Designing a minibinder against a Bacteroidota endo-arabinase

The site on this endo-arabinase poses a mixed chemical problem. Nonpolar side chains from strands and short helices lie beside loops rich in proline, methionine and amides. A binder must cover the oily parts while finding partners for any polar groups it buries.

Target sequence: MKKIFFLLLFSVSIGFAQSEEEAIIALLEKESATWRSGDIKAHADCWSIKPYSRILVSTQQGNSIDVPPAIMLNPPANMMGNGGTSKNSNYKMNINGANAWVSHDEESTTQEGITSYTYELRILEKIDGEWKLVGQSIHPRKIE

Starting binder, 71 residues in three helices: SREELERKLDELLDDVIEYLEEHGIDPREPEARMILLFGFGVKAMGDEDEELIEELYEEFRRLFEEYVESQ

In silico complex, binder last:
Amino acid sequence: MKKIFFLLLFSVSIGFAQSEEEAIIALLEKESATWRSGDIKAHADCWSIKPYSRILVSTQQGNSIDVPPAIMLNPPANMMGNGGTSKNSNYKMNINGANAWVSHDEESTTQEGITSYTYELRILEKIDGEWKLVGQSIHPRKIE
Amino acid sequence: SREELERKLDELLDDVIEYLEEHGIDPREPEARMILLFGFGVKAMGDEDEELIEELYEEFRRLFEEYVESQ
């Protein structure tokens, strides 16, 4: 009885932690994929813009851009992709209750076959049972 | 290709201008420049021809400034 009870408690804890990590990864992969595909509504659903939200982007050209957060909800036409793929990897995350910060790599390939590489830092909150992005910082990386 | 990137950037410029007008964003304000620069960065990302990208950036910026001056 006691050994089975400990195993059940241990299994629940492991499953709960994996469930949160899997949910965050799914959200981030959805956000990356919908930006690439140009699905405005599905992309916007990944975000919960707050008064403290920041979207900071370093560009390949050396610009540092404070992106108006409204762009994540409804960007100019054709600013998003229109096909292609994305692949996120090398996740590191810290989940603390309803807050998380996550870093990962991203490999993004346009419909035309041009691939770019970034380091990404993502800030998330769990809102009404769902993880949402509230901020991020994106940095181009070179492949060696 | 150069031609393909030029076409994408021309379309982006027109789309950014339309967005600014639809949302009542003054093109002289910093917000407008941030939107423009973000769009350029997104479309140029991954292209390794740095000399071409620099040339297109200067042309893109110049065309936007012509729009601003026309307002």

All structures and outcomes here are computed, and none comes from an assay. Each variant carries several swaps in the binder and is compared with the baseline, the best design so far, which stays in place unless a change is stated.

1. What does p.Leu37Glu/p.Gly41Ala/p.Tyr57Phe do to the starting design? Prediction: it is strongly deleterious, with no reliable bound structure. In helix 2, Leu37 rests on target Ile65, so glutamate may put charge against hydrocarbon. Gly41 and helix 3's Tyr57 only graze the target, though their swaps could also contribute.

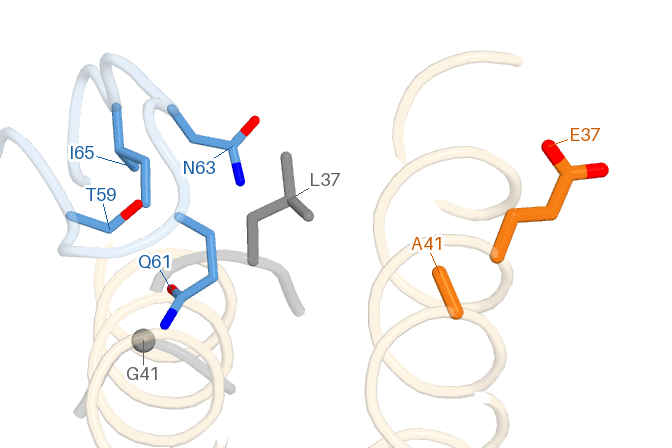
p.Leu37Glu/p.Gly41Ala overlaid on the baseline pose near target Thr59, Gln61 and Ile65, with old side chains gray, new ones orange and target residues blue. In every panel, a dashed line is a polar contact in that particular model; the description keeps to bonds found in a majority of the models.

2. How does p.Phe38Met/p.Asp47Glu/p.Ile53Met fare? Prediction: the effect is severely deleterious, and the pose becomes uncertain. Helix 2's Phe38 sits among target Trp35, Val57, Ile65, Val67, Ile71, Met72 and Met79, a pocket that flexible methionine may fill poorly. Loop residue Asp47 bonds to target Gln60 through its backbone, and helix 3's Ile53 touches target Gln61.

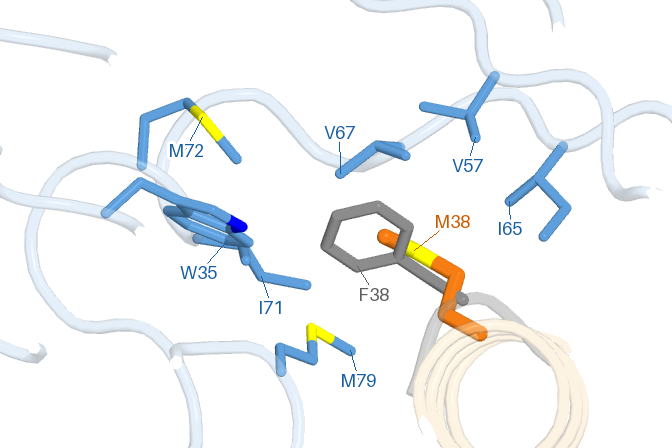
p.Phe38Met amid target Trp35, Val57, Ile65, Ile71 and Met79.

3. What follows from p.Met34Leu/p.Val42Glu/p.Ala44Ile/p.Glu50Asp? Prediction: a large deleterious change, without a dependable complex. Along helix 2, Met34 meets target Ile65 and Val42 meets target Trp35, where a carboxylate could be costly to bury. Ala44 and Glu50 make little or no contact.

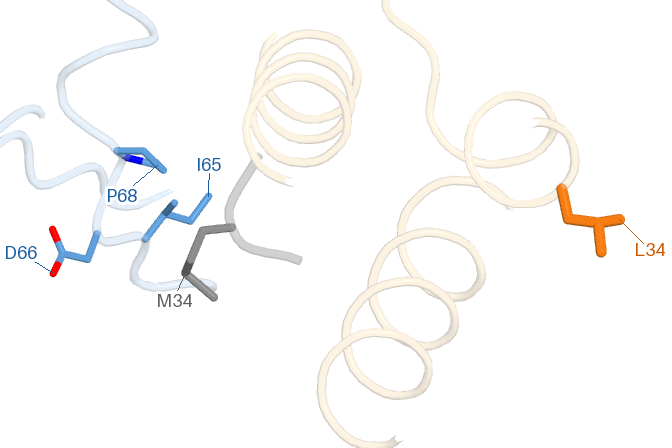
p.Met34Leu overlaid on the baseline pose beside target Ile65, Asp66 and Pro68.

4. What is the effect of p.Glu4Val/p.Leu12Ala/p.Phe40Asn? Prediction: it is strongly deleterious, and docking is unresolved. In helix 1, valine removes a like charge near target Glu112. However, Leu12 covers target Met79 and Phe40 leans on target Gln61, so shrinking both plausibly sacrifices packing.

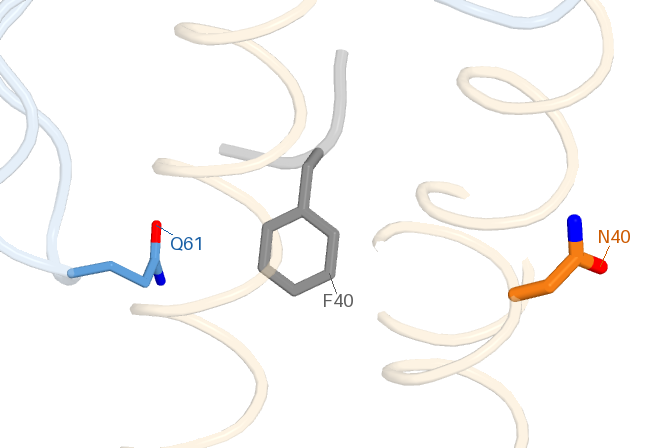
p.Phe40Asn overlaid on the baseline pose next to target Gln61.

5. How does p.Met34Gln/p.Val42Gln/p.Asp47Tyr compare? Prediction: it is beneficial and becomes the baseline. Gln34 keeps the contact with target Ile65, reaches Asp66 and Pro68, and hydrogen-bonds to the Asp66 backbone. Gln42 still packs against target Trp35 and now hydrogen-bonds to it. Tyr47 retains the backbone bond to target Gln60 and adds packing on Ile114. Glutamine seems apt because it offers both a hydrocarbon stem and a neutral polar tip, but the swaps share the credit.

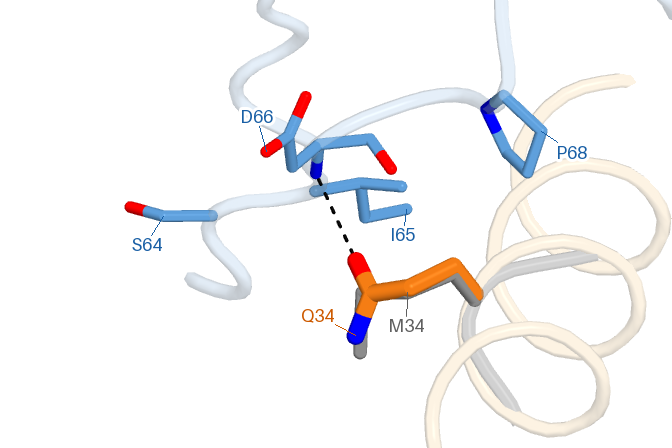
p.Met34Gln beside target Ser64, Ile65, Asp66 and Pro68.

6. What happens with p.Phe38Leu/p.Gly39Lys/p.Ala44Ser/p.Ile53Val? Prediction: the set is severely deleterious, yielding no trustworthy pose. Leucine puts less bulk in the Phe38 pocket, while lysine brings length and charge where Gly39 skims target Met79. Ala44 and Ile53 both lie by target Gln61.

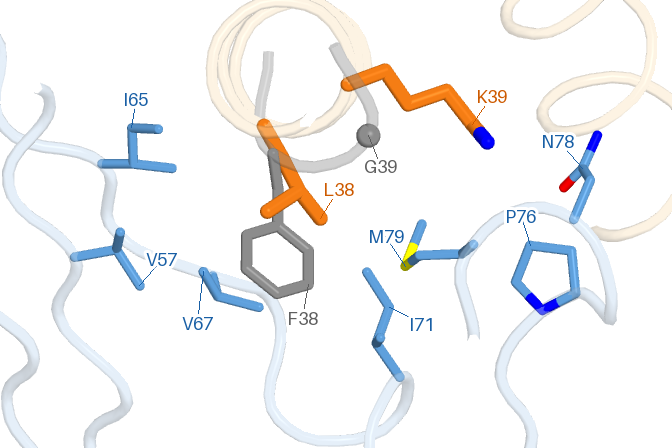
p.Phe38Leu/p.Gly39Lys near target Val57, Ile65, Ile71 and Met79.

7. What does p.Ile35Lys/p.Gln42Ala/p.Ala44Leu bring? Prediction: a strongly deleterious result, with the binder's placement in doubt. Helix 2's Ile35 lies on target Pro68 and Ile71, an unpromising surface for charge. Alanine at 42 cannot supply the side-chain bond to target Trp35, and leucine enlarges a marginal contact at 44.

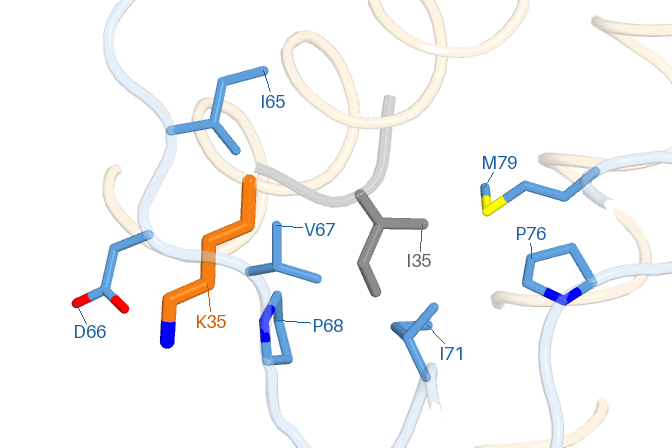
p.Ile35Lys overlaid on the baseline pose near target Pro68 and Ile71.

8. How does p.Gln34His/p.Gly39Trp/p.Ala44Leu perform? Prediction: it is deleterious. His34 preserves the bond to target Asp66 but loses Pro68, and Leu44 finds no steady partner. Trp39 gains target Pro76, Asn78 and Met79, yet helix 1's Lys8, Leu12 and Asp15 lose contacts with target Glu112, Met79 and Ala77, respectively. The indole may be nudging that helix aside.

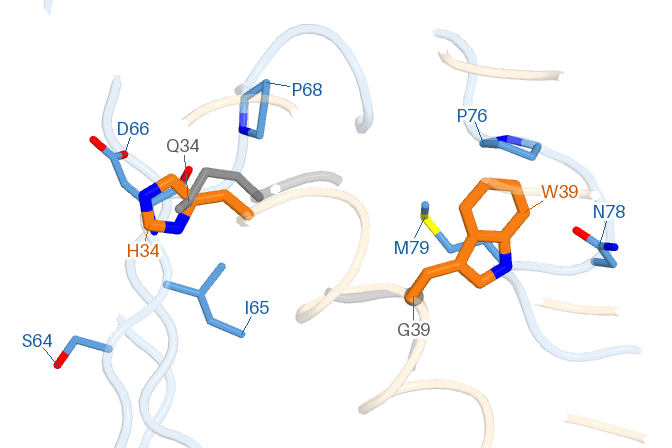
p.Gln34His/p.Gly39Trp with target Asp66, Pro68, Pro76 and Met79.

9. What comes of p.Lys8Asn/p.Val16Tyr/p.Gln34Trp? Prediction: the combination is strongly deleterious. Asn8 gives up the salt bridge to target Glu112, while Tyr16 touches target Pro76 as valine does. Trp34 loses target Pro68 and the Asp66 hydrogen bond. Phe38 and Ile53 also part from target Ile65 and Gln61, suggesting that the added bulk disturbs the fit.

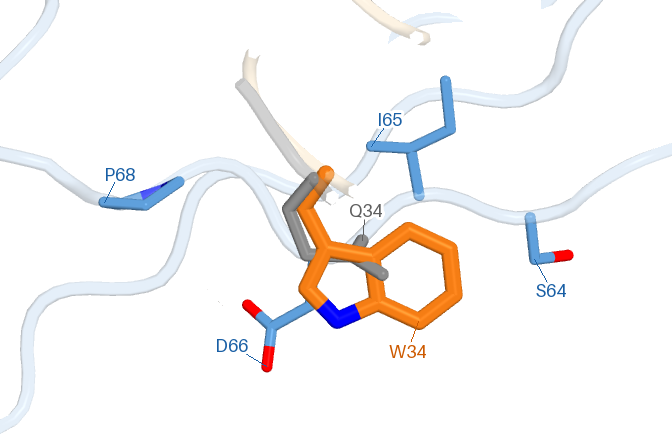
p.Gln34Trp alongside target Ile65, Asp66 and Pro68.

10. What is expected of p.Glu11Arg/p.Asp15Ser/p.Val16Ile/p.Gly41Asn? Prediction: it is beneficial, and all four swaps carry forward as the baseline. In helix 1, Ser15 maintains the contacts with target Ala77 and Asn78 and adds a hydrogen bond to the Ala77 backbone. The slightly larger Ile16 spans target Pro76 and Met79, while Arg11 only brushes Asn78. In helix 2, Asn41 now packs on target Thr59. These modest gains plausibly add up, although none is isolated.

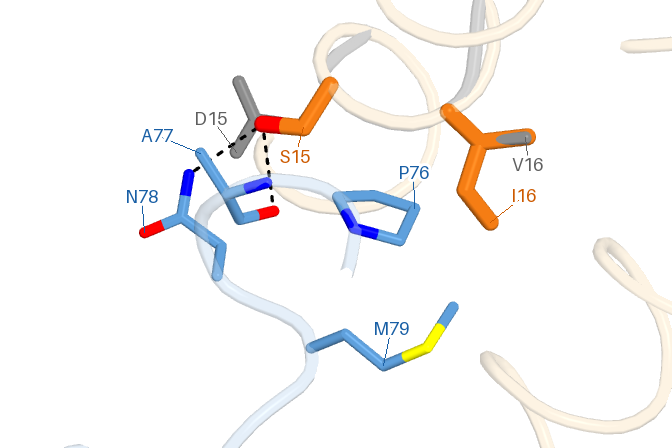
p.Asp15Ser/p.Val16Ile against target Pro76, Ala77, Asn78 and Met79.

11. How does p.Asn41Ala/p.Gln42Leu/p.Ala44Thr/p.Tyr47Glu compare? Prediction: it is severely deleterious, with no convincing complex. The swaps remove the side chains that meet target Thr59 (Asn41), Trp35 (Gln42) and Ile114 (Tyr47), and add branching near Gln60. Leucine at 42 could still pack, but its side chain cannot hydrogen-bond.

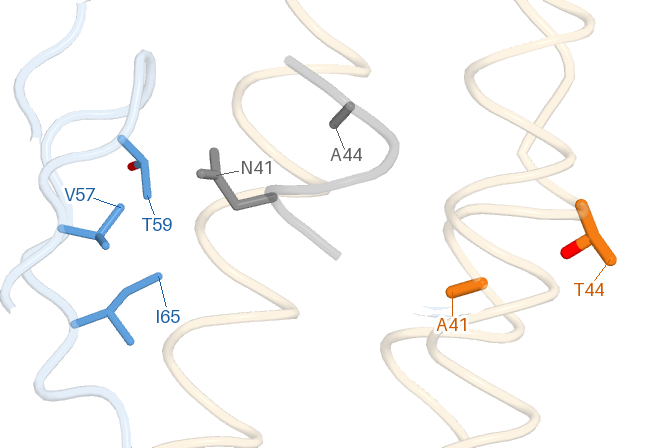
p.Asn41Ala/p.Ala44Thr overlaid on the baseline pose near target Val57, Thr59 and Ile65.

12. What does p.Lys8Glu/p.Ile16Leu/p.Gln42Pro/p.Gly46Glu do? Prediction: the outcome is deleterious. Glu8 drops the bridge to target Glu112, Leu16 loses target Met79, and Pro42 leaves target Trp35 and may distort helix 2. In the loop, Glu46 trades glycine's backbone bond to target Gln60 for packing on Thr110 and Ile114, which apparently does not offset the losses.

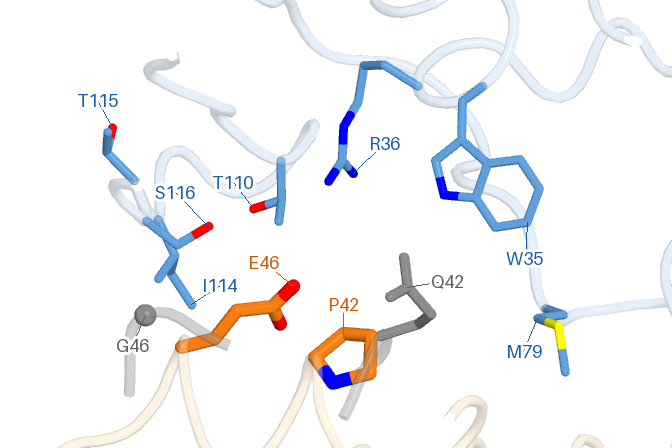
p.Gly46Glu/p.Gln42Pro near target Trp35, Thr110 and Ile114.

13. What results from p.Tyr19Phe/p.Glu31Ile/p.Gly39Val? Prediction: a large deleterious shift, and no settled pose. Helix 1's Tyr19 rests on target Ile71, Pro75 and Pro76, and helix 2's Glu31 on Pro68. Both replacements could still pack, so these contacts explain little. Valine at 39 may crowd target Met79.

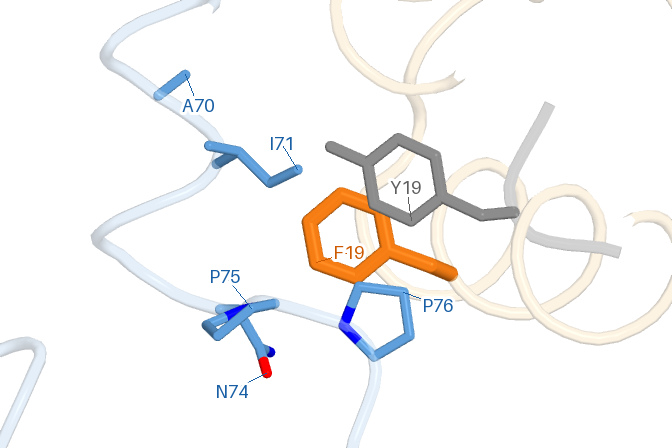
p.Tyr19Phe by target Ile71, Asn74, Pro75 and Pro76.

14. How does p.Lys8Ser/p.Leu12Ile/p.Leu37Gln fare? Prediction: it is about neutral and is not carried forward. Ile12 touches target Asn78 as well as Met79, and Gln37 keeps target Ile65. Ser8 forfeits the salt bridge, but Glu4's repulsion from target Glu112 also disappears, and Lys43 releases target Met79. The bridge therefore seems dispensable in this setting.

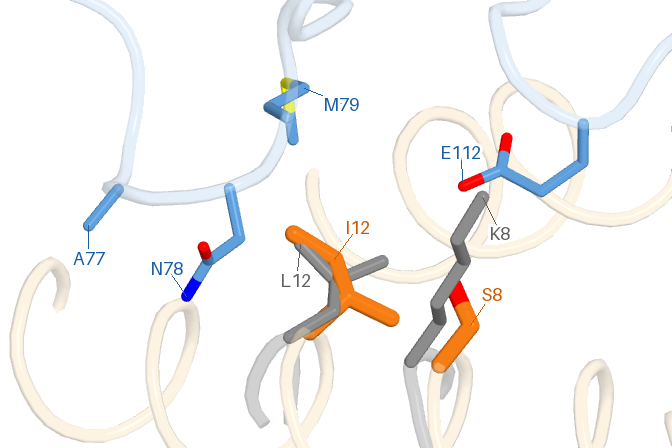
p.Leu12Ile/p.Lys8Ser near target Asn78, Met79 and Glu112.

15. What is the effect of p.Ser15Leu/p.Ile35Asp/p.Asn41Leu/p.Met45Arg? Prediction: it is strongly deleterious, leaving the binding mode undefined. Leu15 lacks the hydroxyl suited to target Ala77 and Asn78, and Asp35 would bring charge to target Pro68 and Ile71. The side chains touching target Thr59 (Asn41) and Ser116 (loop residue Met45) change too, so the cause is uncertain.

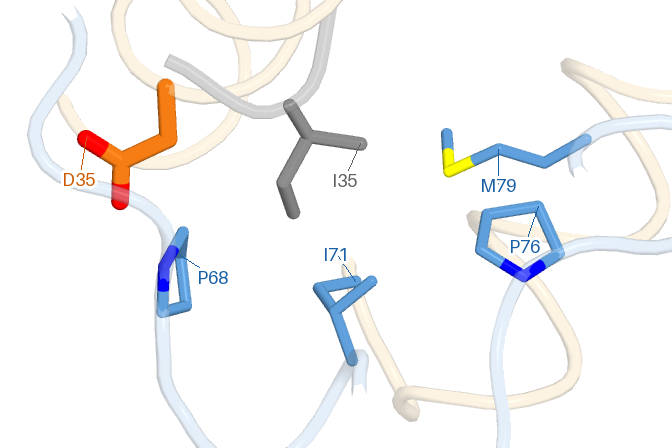
p.Ile35Asp overlaid on the baseline pose beside target Pro68 and Ile71.

16. What happens with p.Ile16Val/p.Glu31Gln/p.Gln42His/p.Lys43Tyr? Prediction: this variant is deleterious. Val16 and Gln31 only graze their former partners. His42 turns from target Trp35 to the backbone of Met79 and Met80. Lys43, late in helix 2, bonds to the backbone of target Asn78, Met79 and Met80, whereas Tyr43 reaches only Asn78. An ammonium group probably serves clustered carbonyls better than a phenol does.

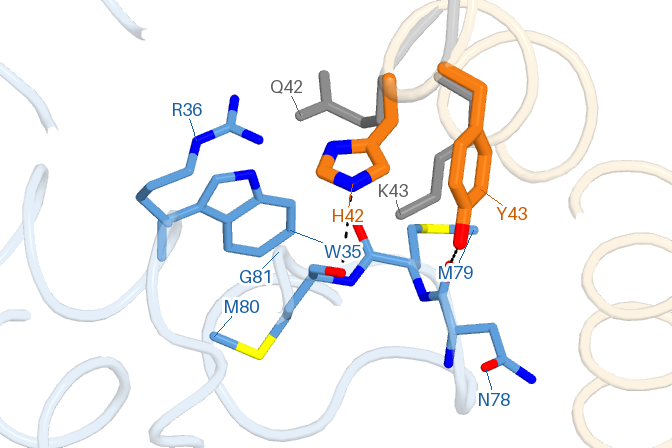
p.Gln42His/p.Lys43Tyr with target Trp35, Asn78, Met79 and Met80.

17. How does p.Leu12Ser/p.Ser15Ile/p.Lys43Tyr/p.Met45Ser perform? Prediction: the change is severely deleterious. Ser12 exchanges packing on target Met79 for a backbone bond to Asn78, and Ile15 packs on that loop without serine's hydrogen bonds. Tyr43 has no steady contact, Ser45 scarcely reaches target Ser116, and Ile16 loses target Pro76 and Met79. The hold on the loop appears to loosen broadly.

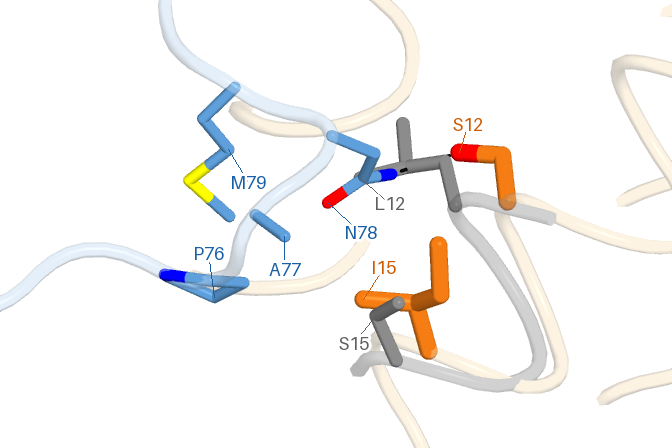
p.Ser15Ile/p.Leu12Ser along target Pro76, Ala77, Asn78 and Met79.

18. What follows from p.Lys8Tyr/p.Phe38Leu/p.Gly39Ala? Prediction: it is deleterious. Tyr8 replaces the salt bridge to target Glu112 with a hydrogen bond, and Ala39 still just skims target Met79. Leu38 retains target Ile65, Val67 and Met79 but loses Trp35, Val57, Ile71 and Met72. An underfilled pocket is the likeliest explanation.

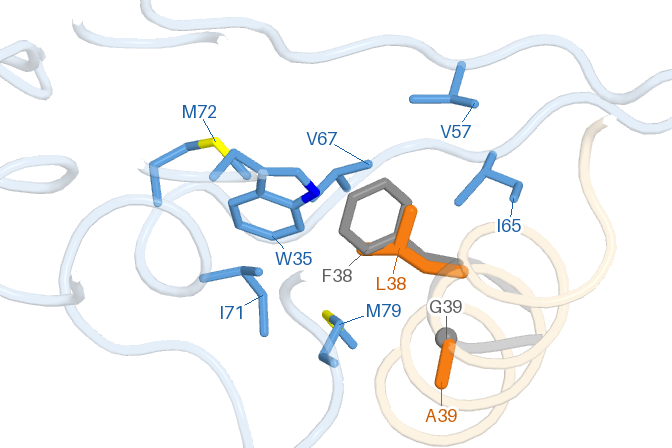
p.Phe38Leu/p.Gly39Ala among target Trp35, Val57, Ile65, Ile71, Met72 and Met79.

19. What does p.Glu4Arg/p.Gln42Leu/p.Arg61Glu/p.Val68Ala do? Prediction: it is strongly deleterious, with no credible pose. Arg4 should complement target Glu112, but Leu42 removes the amide that bonds to target Trp35. Binder Arg61 and Val68, in helix 3, have no steady target contact, so any effect there is probably indirect.

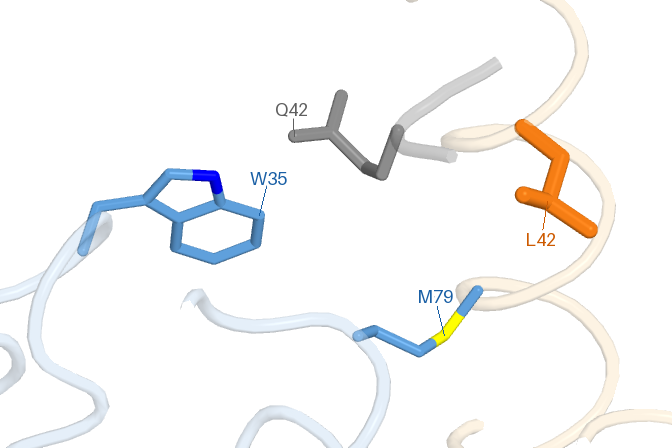
p.Gln42Leu beside target Trp35 and Met79.

The best design overall is variant 10, which includes the swaps of variant 5. It is predicted to be far better than the start, with a confidently modelled interface.

Final sequence: SREELERKLDRLLDSIIEYLEEHGIDPREPEARQILLFGFNQKAMGYEDEELIEELYEEFRRLFEEYVESQ

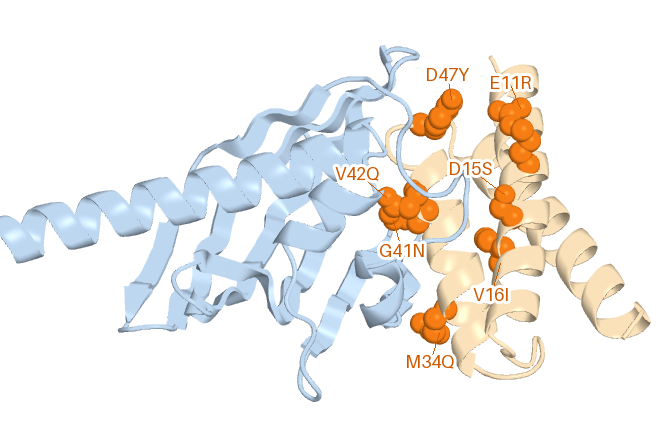
The final complex, with the target pale blue, the binder pale orange and side chains that differ from the start as orange spheres.

What does this target want? Because swaps always come in groups, preferences at single positions remain inferences. The predictions favor a nonpolar center on the binder: aromatic Phe38 in the pocket lined by target Trp35, Val57, Ile65 and Met72, and Ile35 on target Pro68 and Ile71. Binder Leu12, Ile16 and Tyr19 extend this cover over the target's Pro75 to Met79 loop.

Around that center, the predictions favor polar groups with specific partners: Gln34 for the backbone of target Asp66, Gln42 for target Trp35, small Ser15 for target Ala77 and Asn78, and Lys43 for the backbone from target Asn78 to Met80. Binder Asn41, Met45 and Tyr47 add packing, while the backbone of Gly46 and Tyr47 holds target Gln60. Binder positions 8, 12 and 37 allow some latitude.

The models argue against charge at binder position 35, a smaller side chain at 38, added bulk at 39 or 44, and giving up the hydrogen bonds at 15, 42 or 43.